Scientist: The target is a bacterial cupin domain-containing protein: MQDRVFKLQELAKFDAKVPQKVMVYQSDKTLGAMWCLEPGQEVFLHQHPNADDVWICLEGESGLYFAGEGKEVEISKGVAILAKAGQTHGMRNTGSDRFVFIGIAAPVPVETEKLE

The starting minibinder is: SWAKNMLKLLKGIDKKKSEEEYLEDGKSVLYYFYVMLPPDTSQEDVEEEDVEDAIEELKKLLYEIKNGAPEETLYNQAEKILDALKKARR

Folding the sequences together gives this model.
């Protein structure tokens, strides 16, 4: 079941300097990418012009979700966030412990645009 | 911008480390920006030969940061790194 069942805690990777991205799976329709953040680390604001990206928070007591245009929302484990195609999204680990979320995006291939 | 964000992370690297360690810390920042670009990949799967041109631009920026180059110079060099990463993802 290696290509169907993914033990996310076993796949998580962390680095002291920057967030770590772990590809969990990619099919011809969707992909799953997990982001692993030590305290203070940030996945910078970006958007996917052609795909929805659903972030599901797996670990973490305190995250700050950036919706763009200065809008920020505190989130934690068990929260899901939908960023529709063209909607900006970013995340900072504002807690004192590790913060982990998985992004499920569709359709593939997923394009990404950086923001000012 | 991503260029400003890259500069912020690179300026935060401990410059008192050995030259080798300083460069390796810079590469960690480089790889993070690389994997934010399509196609999606894991940072652990990035090979240095895939981003050789971007690493050469990174070395220039790291040198300029250590030597106190003007902010505009640093920003332009960060943009060159991002451009090299985009070309590597083609």
């Amino acid at each position: 079941m290696q290509d169907r069942v993914f033990k996310l805690q076993e796949l998580a990777k962390f680095d002291a300097k920057v967030p770590q991205k772990v590809m969990v799976y990619q099919s011809d329709k969707t992909l799953g990418a997990m982001w692993c953040l030590e305290p203070g680390q940030e996945v910078f604001l970006h958007q996917h012009p052609n795909a929805d990206d659903v972030w599901i928070c797996l670990e973490g007591e305190s995250g700050l979700y950036f919706a763009g245009e200065g809008k920020e929302v505190e989130i934690s484990k068990g929260v899901a966030i939908l960023a529709k195609a063209g909607q900006t999204h970013g995340m900072r680990n504002t807690g004192s412990d590790r913060f982990v979320f998985i992004g499920i995006a569709a359709p593939v291939p997923v394009e990404t645009e950086k923001l000012e | 911008s991503w260029a400003k964000n890259m500069l912020k992370l690179l300026k935060g690297i401990d410059k008192k480390k050995s030259e080798e360690e300083y460069l390796e810390d810079g590469k960690s920042v480089l790889y993070y920006f690389y994997v934010m670009l399509p196609p999606d990949t894991s940072q652990e799967d990035v090979e240095e030969e895939d981003v050789e041109d971007a690493i050469e631009e990174l070395k220039k920026l790291l040198y300029e940061i250590k030597n106190g180059a003007p902010e505009e110079t640093l920003y332009n060099q960060a943009e060159k790194i991002l451009d090299a990463l985009k070309k590597a993802r083609r």

Colleague: All structures and binding effects here are predictions from modelled interfaces, not measurements.

Scientist: The first round puts glycine in place of the binder's Lys16, lysine in place of Ser28 and threonine in place of Gln43. What happens?

Colleague: Predicted affinity increases, making this the working design. In helix 2, serine only grazes the target, whereas Lys28 lies against the target's Lys17 and forms a salt bridge with its Asp15, plausibly a useful charge match. In the following loop, Thr43 retains glutamine's hydrogen bonding to the target's Lys21 backbone, though not to Pro19. Position 16 makes no lasting contact. The mutations share the credit.

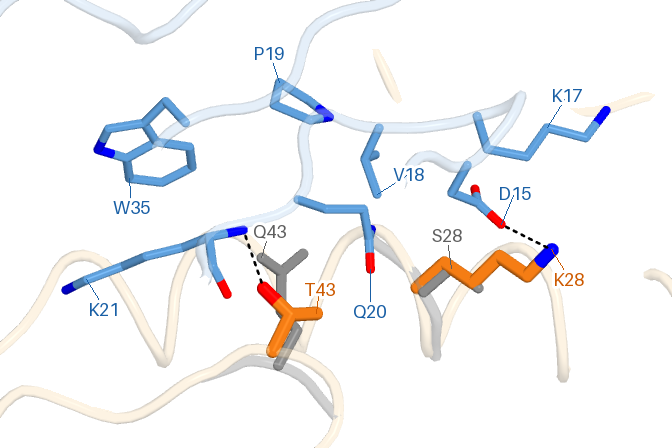
Lysine in place of Ser28 and threonine in place of Gln43 near the target's Asp15, Lys17 and Lys21, with old side chains gray, new ones orange and target residues blue. Throughout, dashed lines are the polar contacts of just the one model drawn; the text goes by what most predictions agree on, which may be fewer bonds.

Scientist: What about methionine in place of Ser1, glycine in place of Asp25, leucine in place of Tyr32 and glutamate in place of Asp40?

Colleague: Predicted affinity holds level, so the working design stays. Met1 gains backbone hydrogen bonds to the target's Leu115 and Glu116, while Gly25 gives up a salt bridge to its Lys17. Leu32 still covers the target's Val18, Pro19 and Trp35, but loses tyrosine's hydrogen bonds and Phe44 contact. Glu40 behaves like aspartate. Gains and losses may cancel.

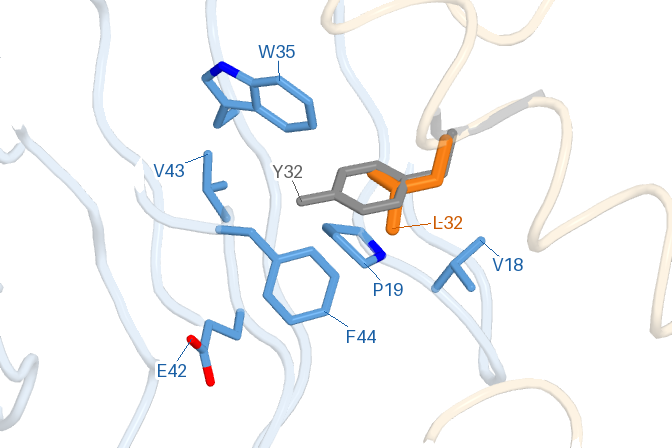
Leucine in place of Tyr32, beside the target's Val18, Pro19, Trp35 and Phe44.

Scientist: And leucine in place of Phe33, glutamate in place of Asp40 and tyrosine in place of Ser42?

Colleague: A large predicted loss, with no reliable bound structure. In the working design, Phe33 rests on the target's Phe44 and Ser42 hydrogen-bonds to its Met23 backbone. Glu40 was just tolerated, so suspicion falls on losing the ring at 33 or crowding the loop at 42.

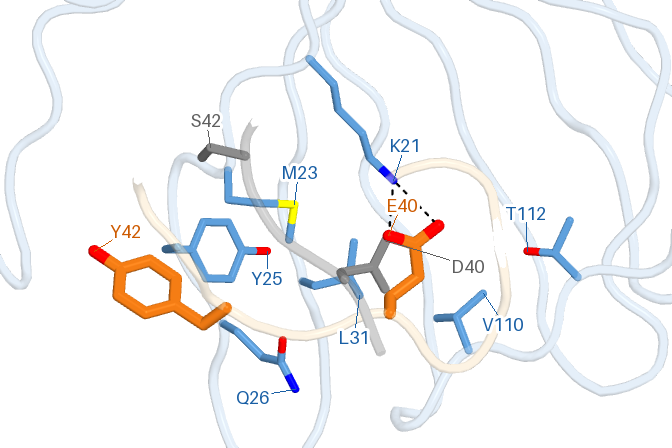
Glutamate in place of Asp40 and tyrosine in place of Ser42, near the target's Lys21, Met23 and Leu31.

Scientist: Next, threonine in place of Ser1, alanine in place of Leu9 and arginine in place of Lys28?

Colleague: That ranks far lower. Thr1 still touches the target's Glu116, and Arg28 keeps the salt bridge to its Asp15, with less packing there. Ala9, in helix 1, no longer reaches the target's Phe44. These modest changes don't fully explain the drop.

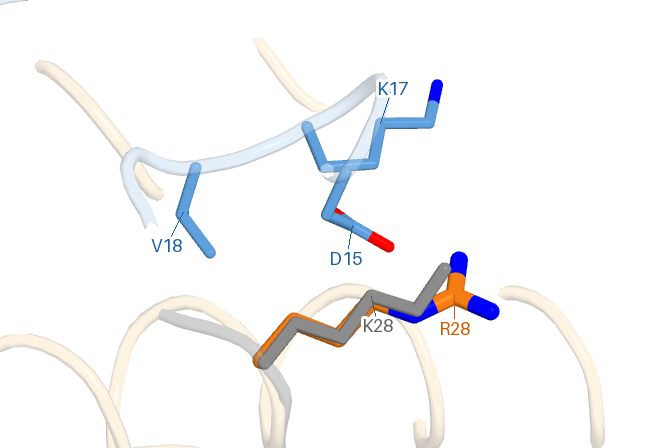
Arginine in place of Lys28, by the target's Asp15, Lys17 and Val18.

Scientist: How about tyrosine in place of Trp2, histidine in place of Lys28, valine in place of Ser42 and glutamate in place of Arg90?

Colleague: Predicted affinity falls sharply, and the placement becomes uncertain. Trp2 normally lies against the target's Thr112 and Lys114, while Arg90 has no stable partner. Mostly neutral histidine is a poor match for the target's Asp15, and valine lacks serine's hydroxyl. Several changes could contribute.

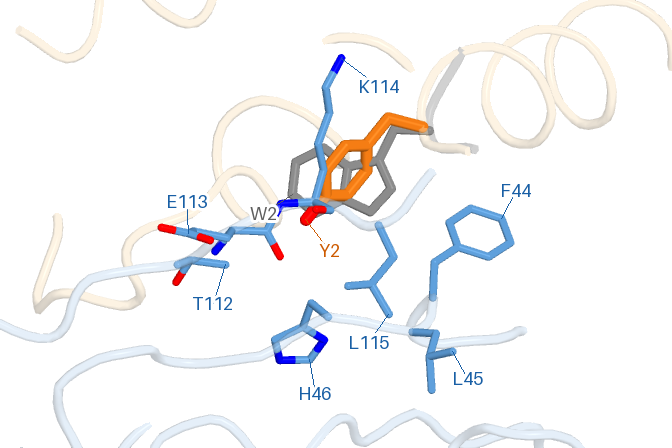
Tyrosine in place of Trp2, overlaid on the earlier design's pose near the target's Leu45, Thr112 and Lys114.

Scientist: And glutamine in place of Lys28 with leucine in place of Glu44?

Colleague: It ranks much lower, again without a dependable complex. The mutations remove the charges that pair with the target's Asp15 and Lys13, respectively. Either loss might matter.

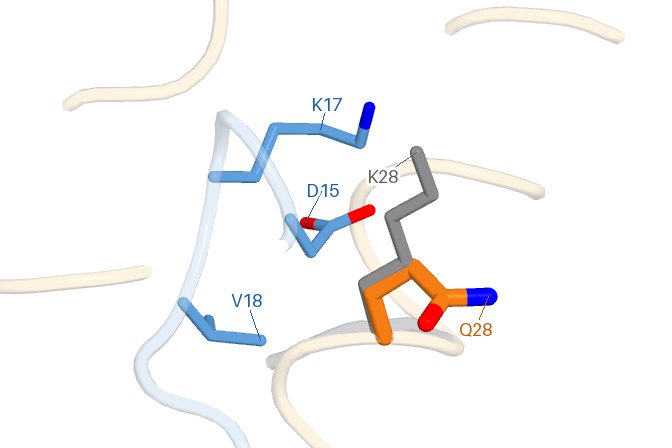
Glutamine in place of Lys28, near the target's Asp15, Lys17 and Val18.

Scientist: What does asparagine in place of Tyr32 do, with aspartate in place of Glu44?

Colleague: Predicted affinity barely moves, and neither is kept. Asp44 preserves the salt bridge to the target's Lys13. Asn32 touches only the target's Val18 and Pro19, while the binder's Met36 picks up the target's Phe44, perhaps compensating. The tyrosine appears replaceable here.

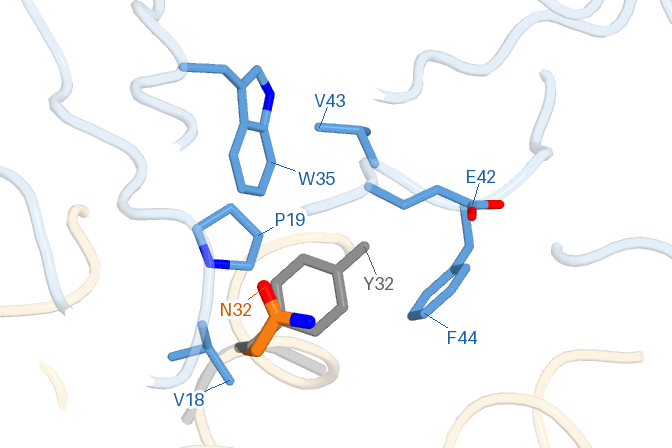
Asparagine in place of Tyr32, with the target's Val18, Pro19, Trp35 and Phe44.

Scientist: Then glutamate in place of Asp40 and lysine in place of Arg90?

Colleague: The ranking is essentially unchanged, so the working design stands. Both preserve charge. The longer Glu40 still pairs with the target's Lys21 and touches its Met23 and Leu31, and position 90 stays out of the interface.

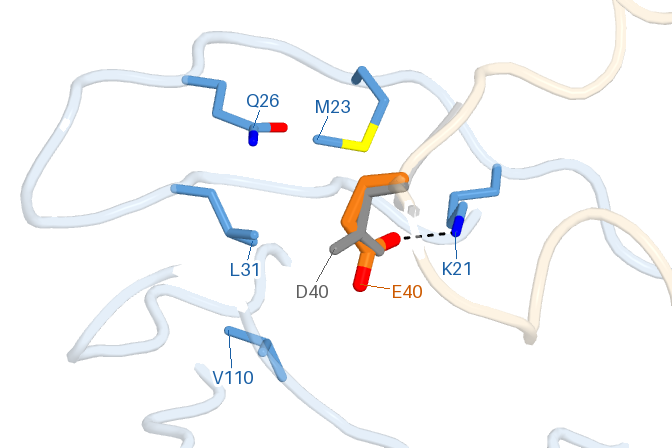
Glutamate in place of Asp40, beside the target's Lys21, Met23 and Leu31.

Scientist: What about valine in place of Leu9, asparagine in place of Met36 and tryptophan in place of Glu44?

Colleague: The predicted loss is large, and no convincing binding mode emerges. Met36, in helix 2, normally nestles against the target's Trp35, Val43 and His46, a largely nonpolar surface that short, polar asparagine probably suits poorly. Valine also shortens a contact with the target's Phe44, and tryptophan removes the charge facing its Lys13.

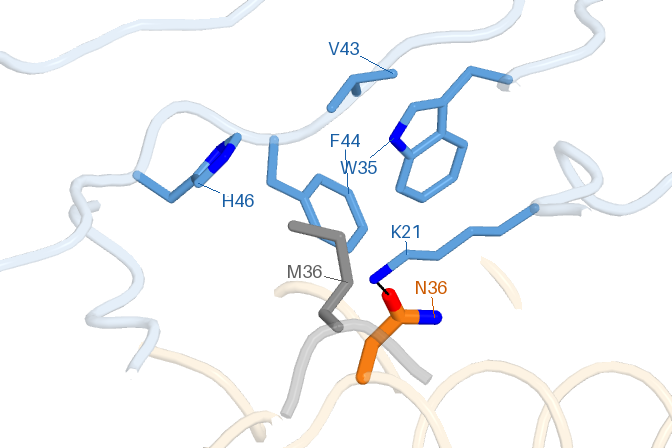
Asparagine in place of Met36, near the target's Trp35, Val43 and His46.

Scientist: Now histidine in place of Phe33, serine in place of Val35, serine in place of Glu44 and glutamate in place of Lys86?

Colleague: Predicted affinity rises, and this becomes the working design. His33 keeps a ring on the target's Phe44, which the binder's Trp2 and Met36 now touch as Leu9 lets go. Ser35 sheds packing against the target's Lys21 but keeps the backbone hydrogen bond. Ser44 hydrogen-bonds to the target's Lys13, so that salt bridge is dispensable. In helix 4, Glu86 removes a positive charge beside the target's Lys114, plausibly relieving repulsion, although the binder's Glu79 loses its bridge there.

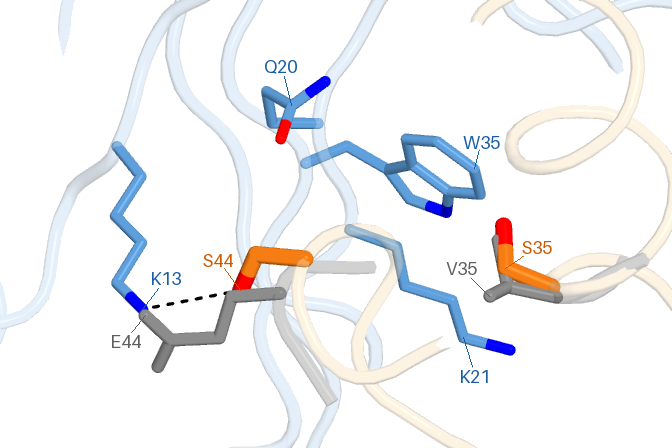
Serine in place of both Val35 and Glu44, near the target's Lys13, Gln20 and Lys21.

Scientist: And tyrosine in place of Pro38 with lysine in place of Asn76?

Colleague: This ranks higher and is carried forward. Proline lay against the target's Glu111 and Thr112; Tyr38 instead makes a backbone hydrogen bond with its Lys21. So does the binder's Pro39, while Leu37 gains the target's Leu115 and Asp40 loses its salt bridge. Removing proline's constraint may let the loop resettle. Position 76, in helix 4, has no persistent contact, though an indirect effect remains possible.

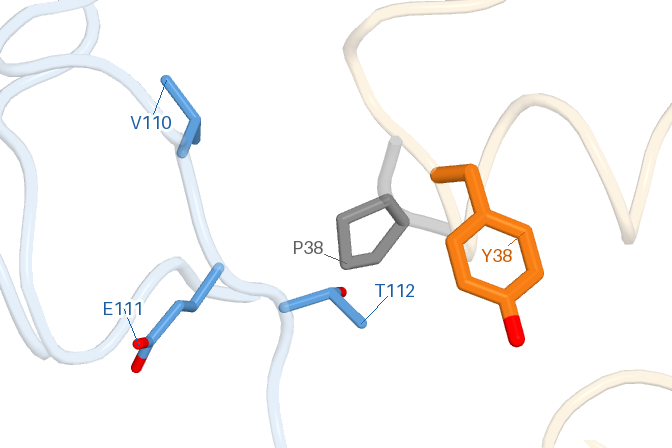
Tyrosine in place of Pro38, near the target's Val110, Glu111 and Thr112.

Scientist: What follows from leucine in place of Tyr32 and aspartate in place of Thr43?

Colleague: Predicted affinity decreases steeply. Leu32 keeps tyrosine's packing partners without its hydrogen bonds. Asp43 only brushes the target's Gln20 and Lys21, losing threonine's backbone pairing. Since leucine was tolerated earlier, aspartate is the likelier cause, though the working design has changed since.

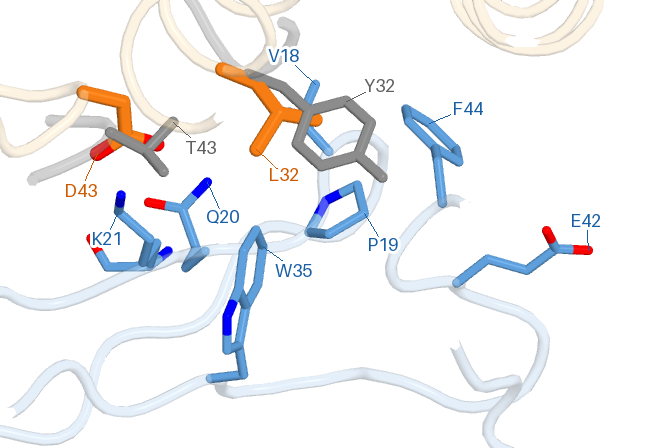
Leucine in place of Tyr32 and aspartate in place of Thr43, with the target's Pro19, Gln20, Lys21 and Trp35.

Scientist: How about phenylalanine in place of Asn5, serine in place of Met36, serine in place of Thr43 and glutamine in place of Ser44?

Colleague: A predicted loss. Phe5 adds contact with the target's Glu42, Ser43 preserves the backbone pairing, and Gln44 shifts its hydrogen bond to the target's Gln20. But Ser36 abandons the target's Val43, Phe44 and His46, and the binder's Tyr32 and His33 also leave that phenylalanine. Thinner nonpolar packing may be responsible.

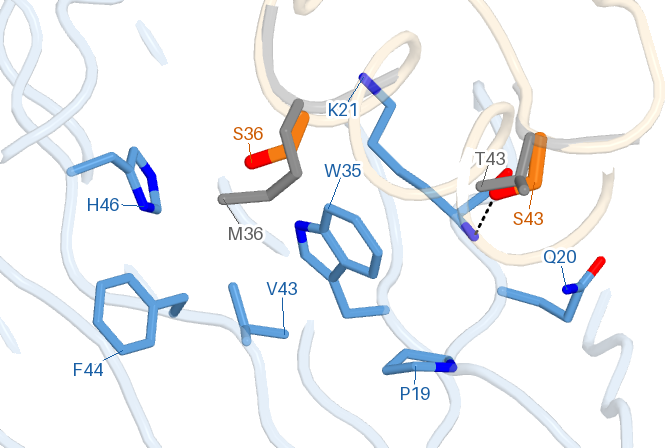
Serine in place of both Met36 and Thr43, near the target's Lys21, Trp35, Phe44 and His46.

Scientist: And tyrosine in place of Trp2, tyrosine in place of Val29 and phenylalanine in place of Tyr32?

Colleague: The variant ranks lower. Tyr2 keeps the target's Phe44 but loses tryptophan's hold on its Glu113 and Leu115. Phe32 packs as before but lacks the hydroxyl for bonding to the target's Glu42 and Phe44 backbone. In helix 2, Tyr29 makes fuller contact with the target's Val18, apparently too little compensation.

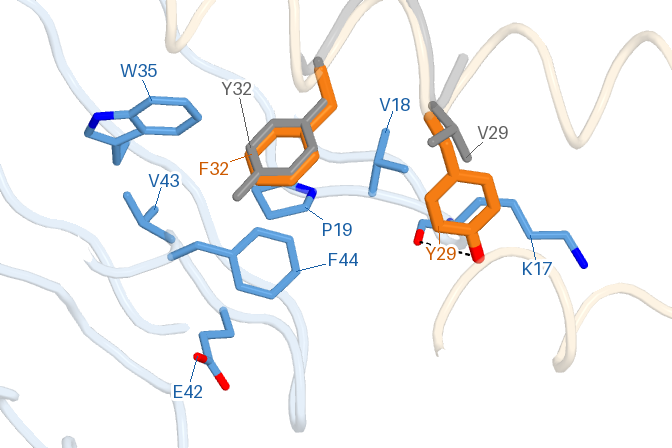
Phenylalanine in place of Tyr32 and tyrosine in place of Val29, by the target's Val18, Glu42 and Phe44.

Scientist: Suppose leucine in place of Tyr32, aspartate in place of both Ser42 and Thr43, and isoleucine in place of Glu86?

Colleague: Predicted affinity falls a long way. Leu32 loses the target's Phe44, and Ile86 shifts from its Leu115 to Lys114. The aspartates give up hydrogen bonds to the target's Met23 and Lys21 backbone. Asp43 finds a salt bridge with the target's Lys13, but that seems a poor substitute for pairing along the strand.

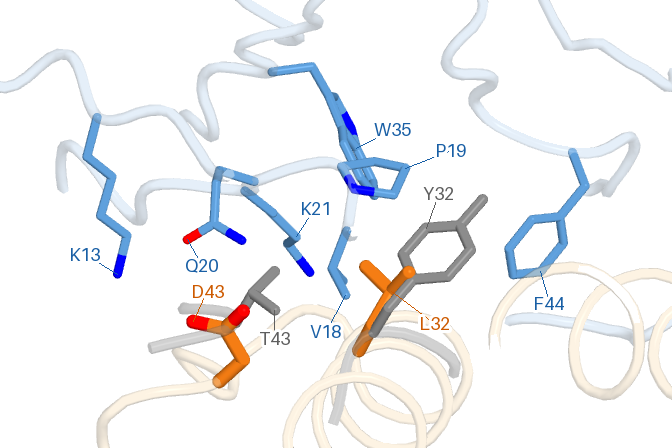
Leucine in place of Tyr32 and aspartate in place of Thr43, near the target's Lys13, Lys21 and Phe44.

Scientist: What about glycine in place of Tyr32, serine in place of Asp40, glutamine in place of Thr41 and phenylalanine in place of Leu82?

Colleague: It ranks far below the working design. Gly32 strips away nearly all of tyrosine's contacts and may loosen helix 2. Position 40 remains marginal, and Gln41 keeps a backbone bond to the target's Lys21. In helix 4, Phe82 trades the target's Leu115 for Lys114, possibly adding to the cost.

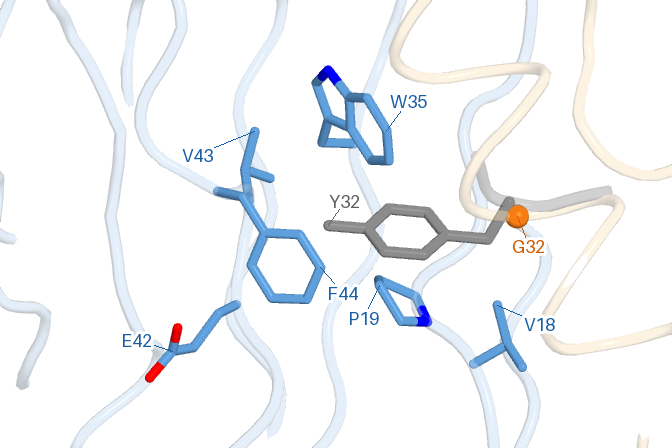
Glycine in place of Tyr32, facing the target's Val18, Pro19, Trp35 and Phe44.

Scientist: And methionine in place of Lys28, glutamine in place of Met36, asparagine in place of Asp40 and alanine in place of Leu82?

Colleague: A large predicted loss. Met28 cannot pair with the target's Asp15. Gln36 gains hydrogen bonds, including to the target's His46, but surrenders most of methionine's packing. Asn40 stays peripheral, while the binder's Ala82, Trp2 and Leu37 all lose the target's Leu115. The new polar contacts apparently cannot offset these losses.

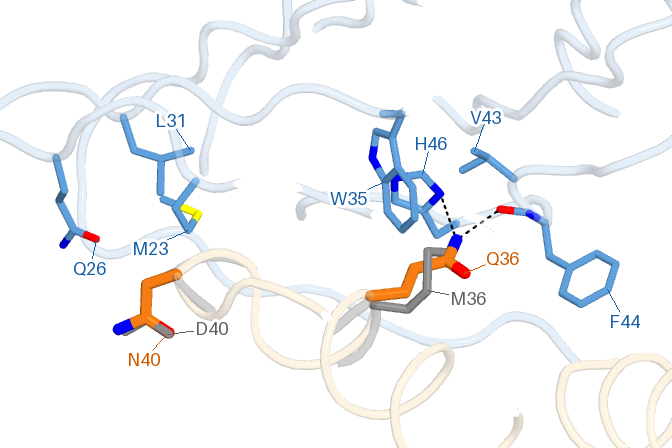
Glutamine in place of Met36 and asparagine in place of Asp40, near the target's Met23, Trp35, Phe44 and His46.

Scientist: Which design ranks highest overall?

Colleague: The one combining the mutations from rounds one, ten and eleven. It has a confidently modelled interface and far higher predicted affinity than the start: SWAKNMLKLLKGIDKGKSEEEYLEDGKKVLYYHYSMLYPDTSTSDVEEEDVEDAIEELKKLLYEIKNGAPEETLYKQAEKILDALEKARR

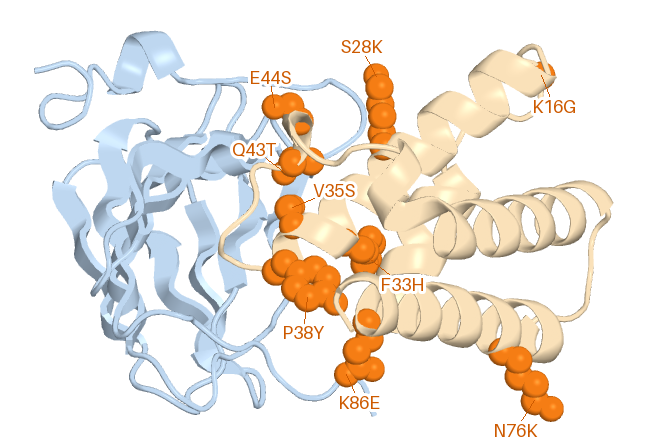
The final complex, with the target pale blue, the binder pale orange and side chains that differ from the start as orange spheres.

Scientist: So what does this target want from a binder?

Colleague: The predictions favor nonpolar packing around the target's Trp35 and Phe44, supplied by the binder's Met36, a ring at 33 and Tyr32, though leucine or asparagine at 32 was tolerated in some combinations. They favor Trp2, Leu37 and Leu82 against the target's Leu115, and Lys28 facing its Asp15. The binder's loop does best following the target's Lys21 strand, without proline at 38 and with small hydroxyl side chains at 42 to 44.

They argue against polar replacements for Met36, aspartate at 43, glycine at 32, bulky nonpolar residues at 44, replacing Lys28 and perhaps a positive charge at 86. Because the mutations came in groups, each preference remains an inference.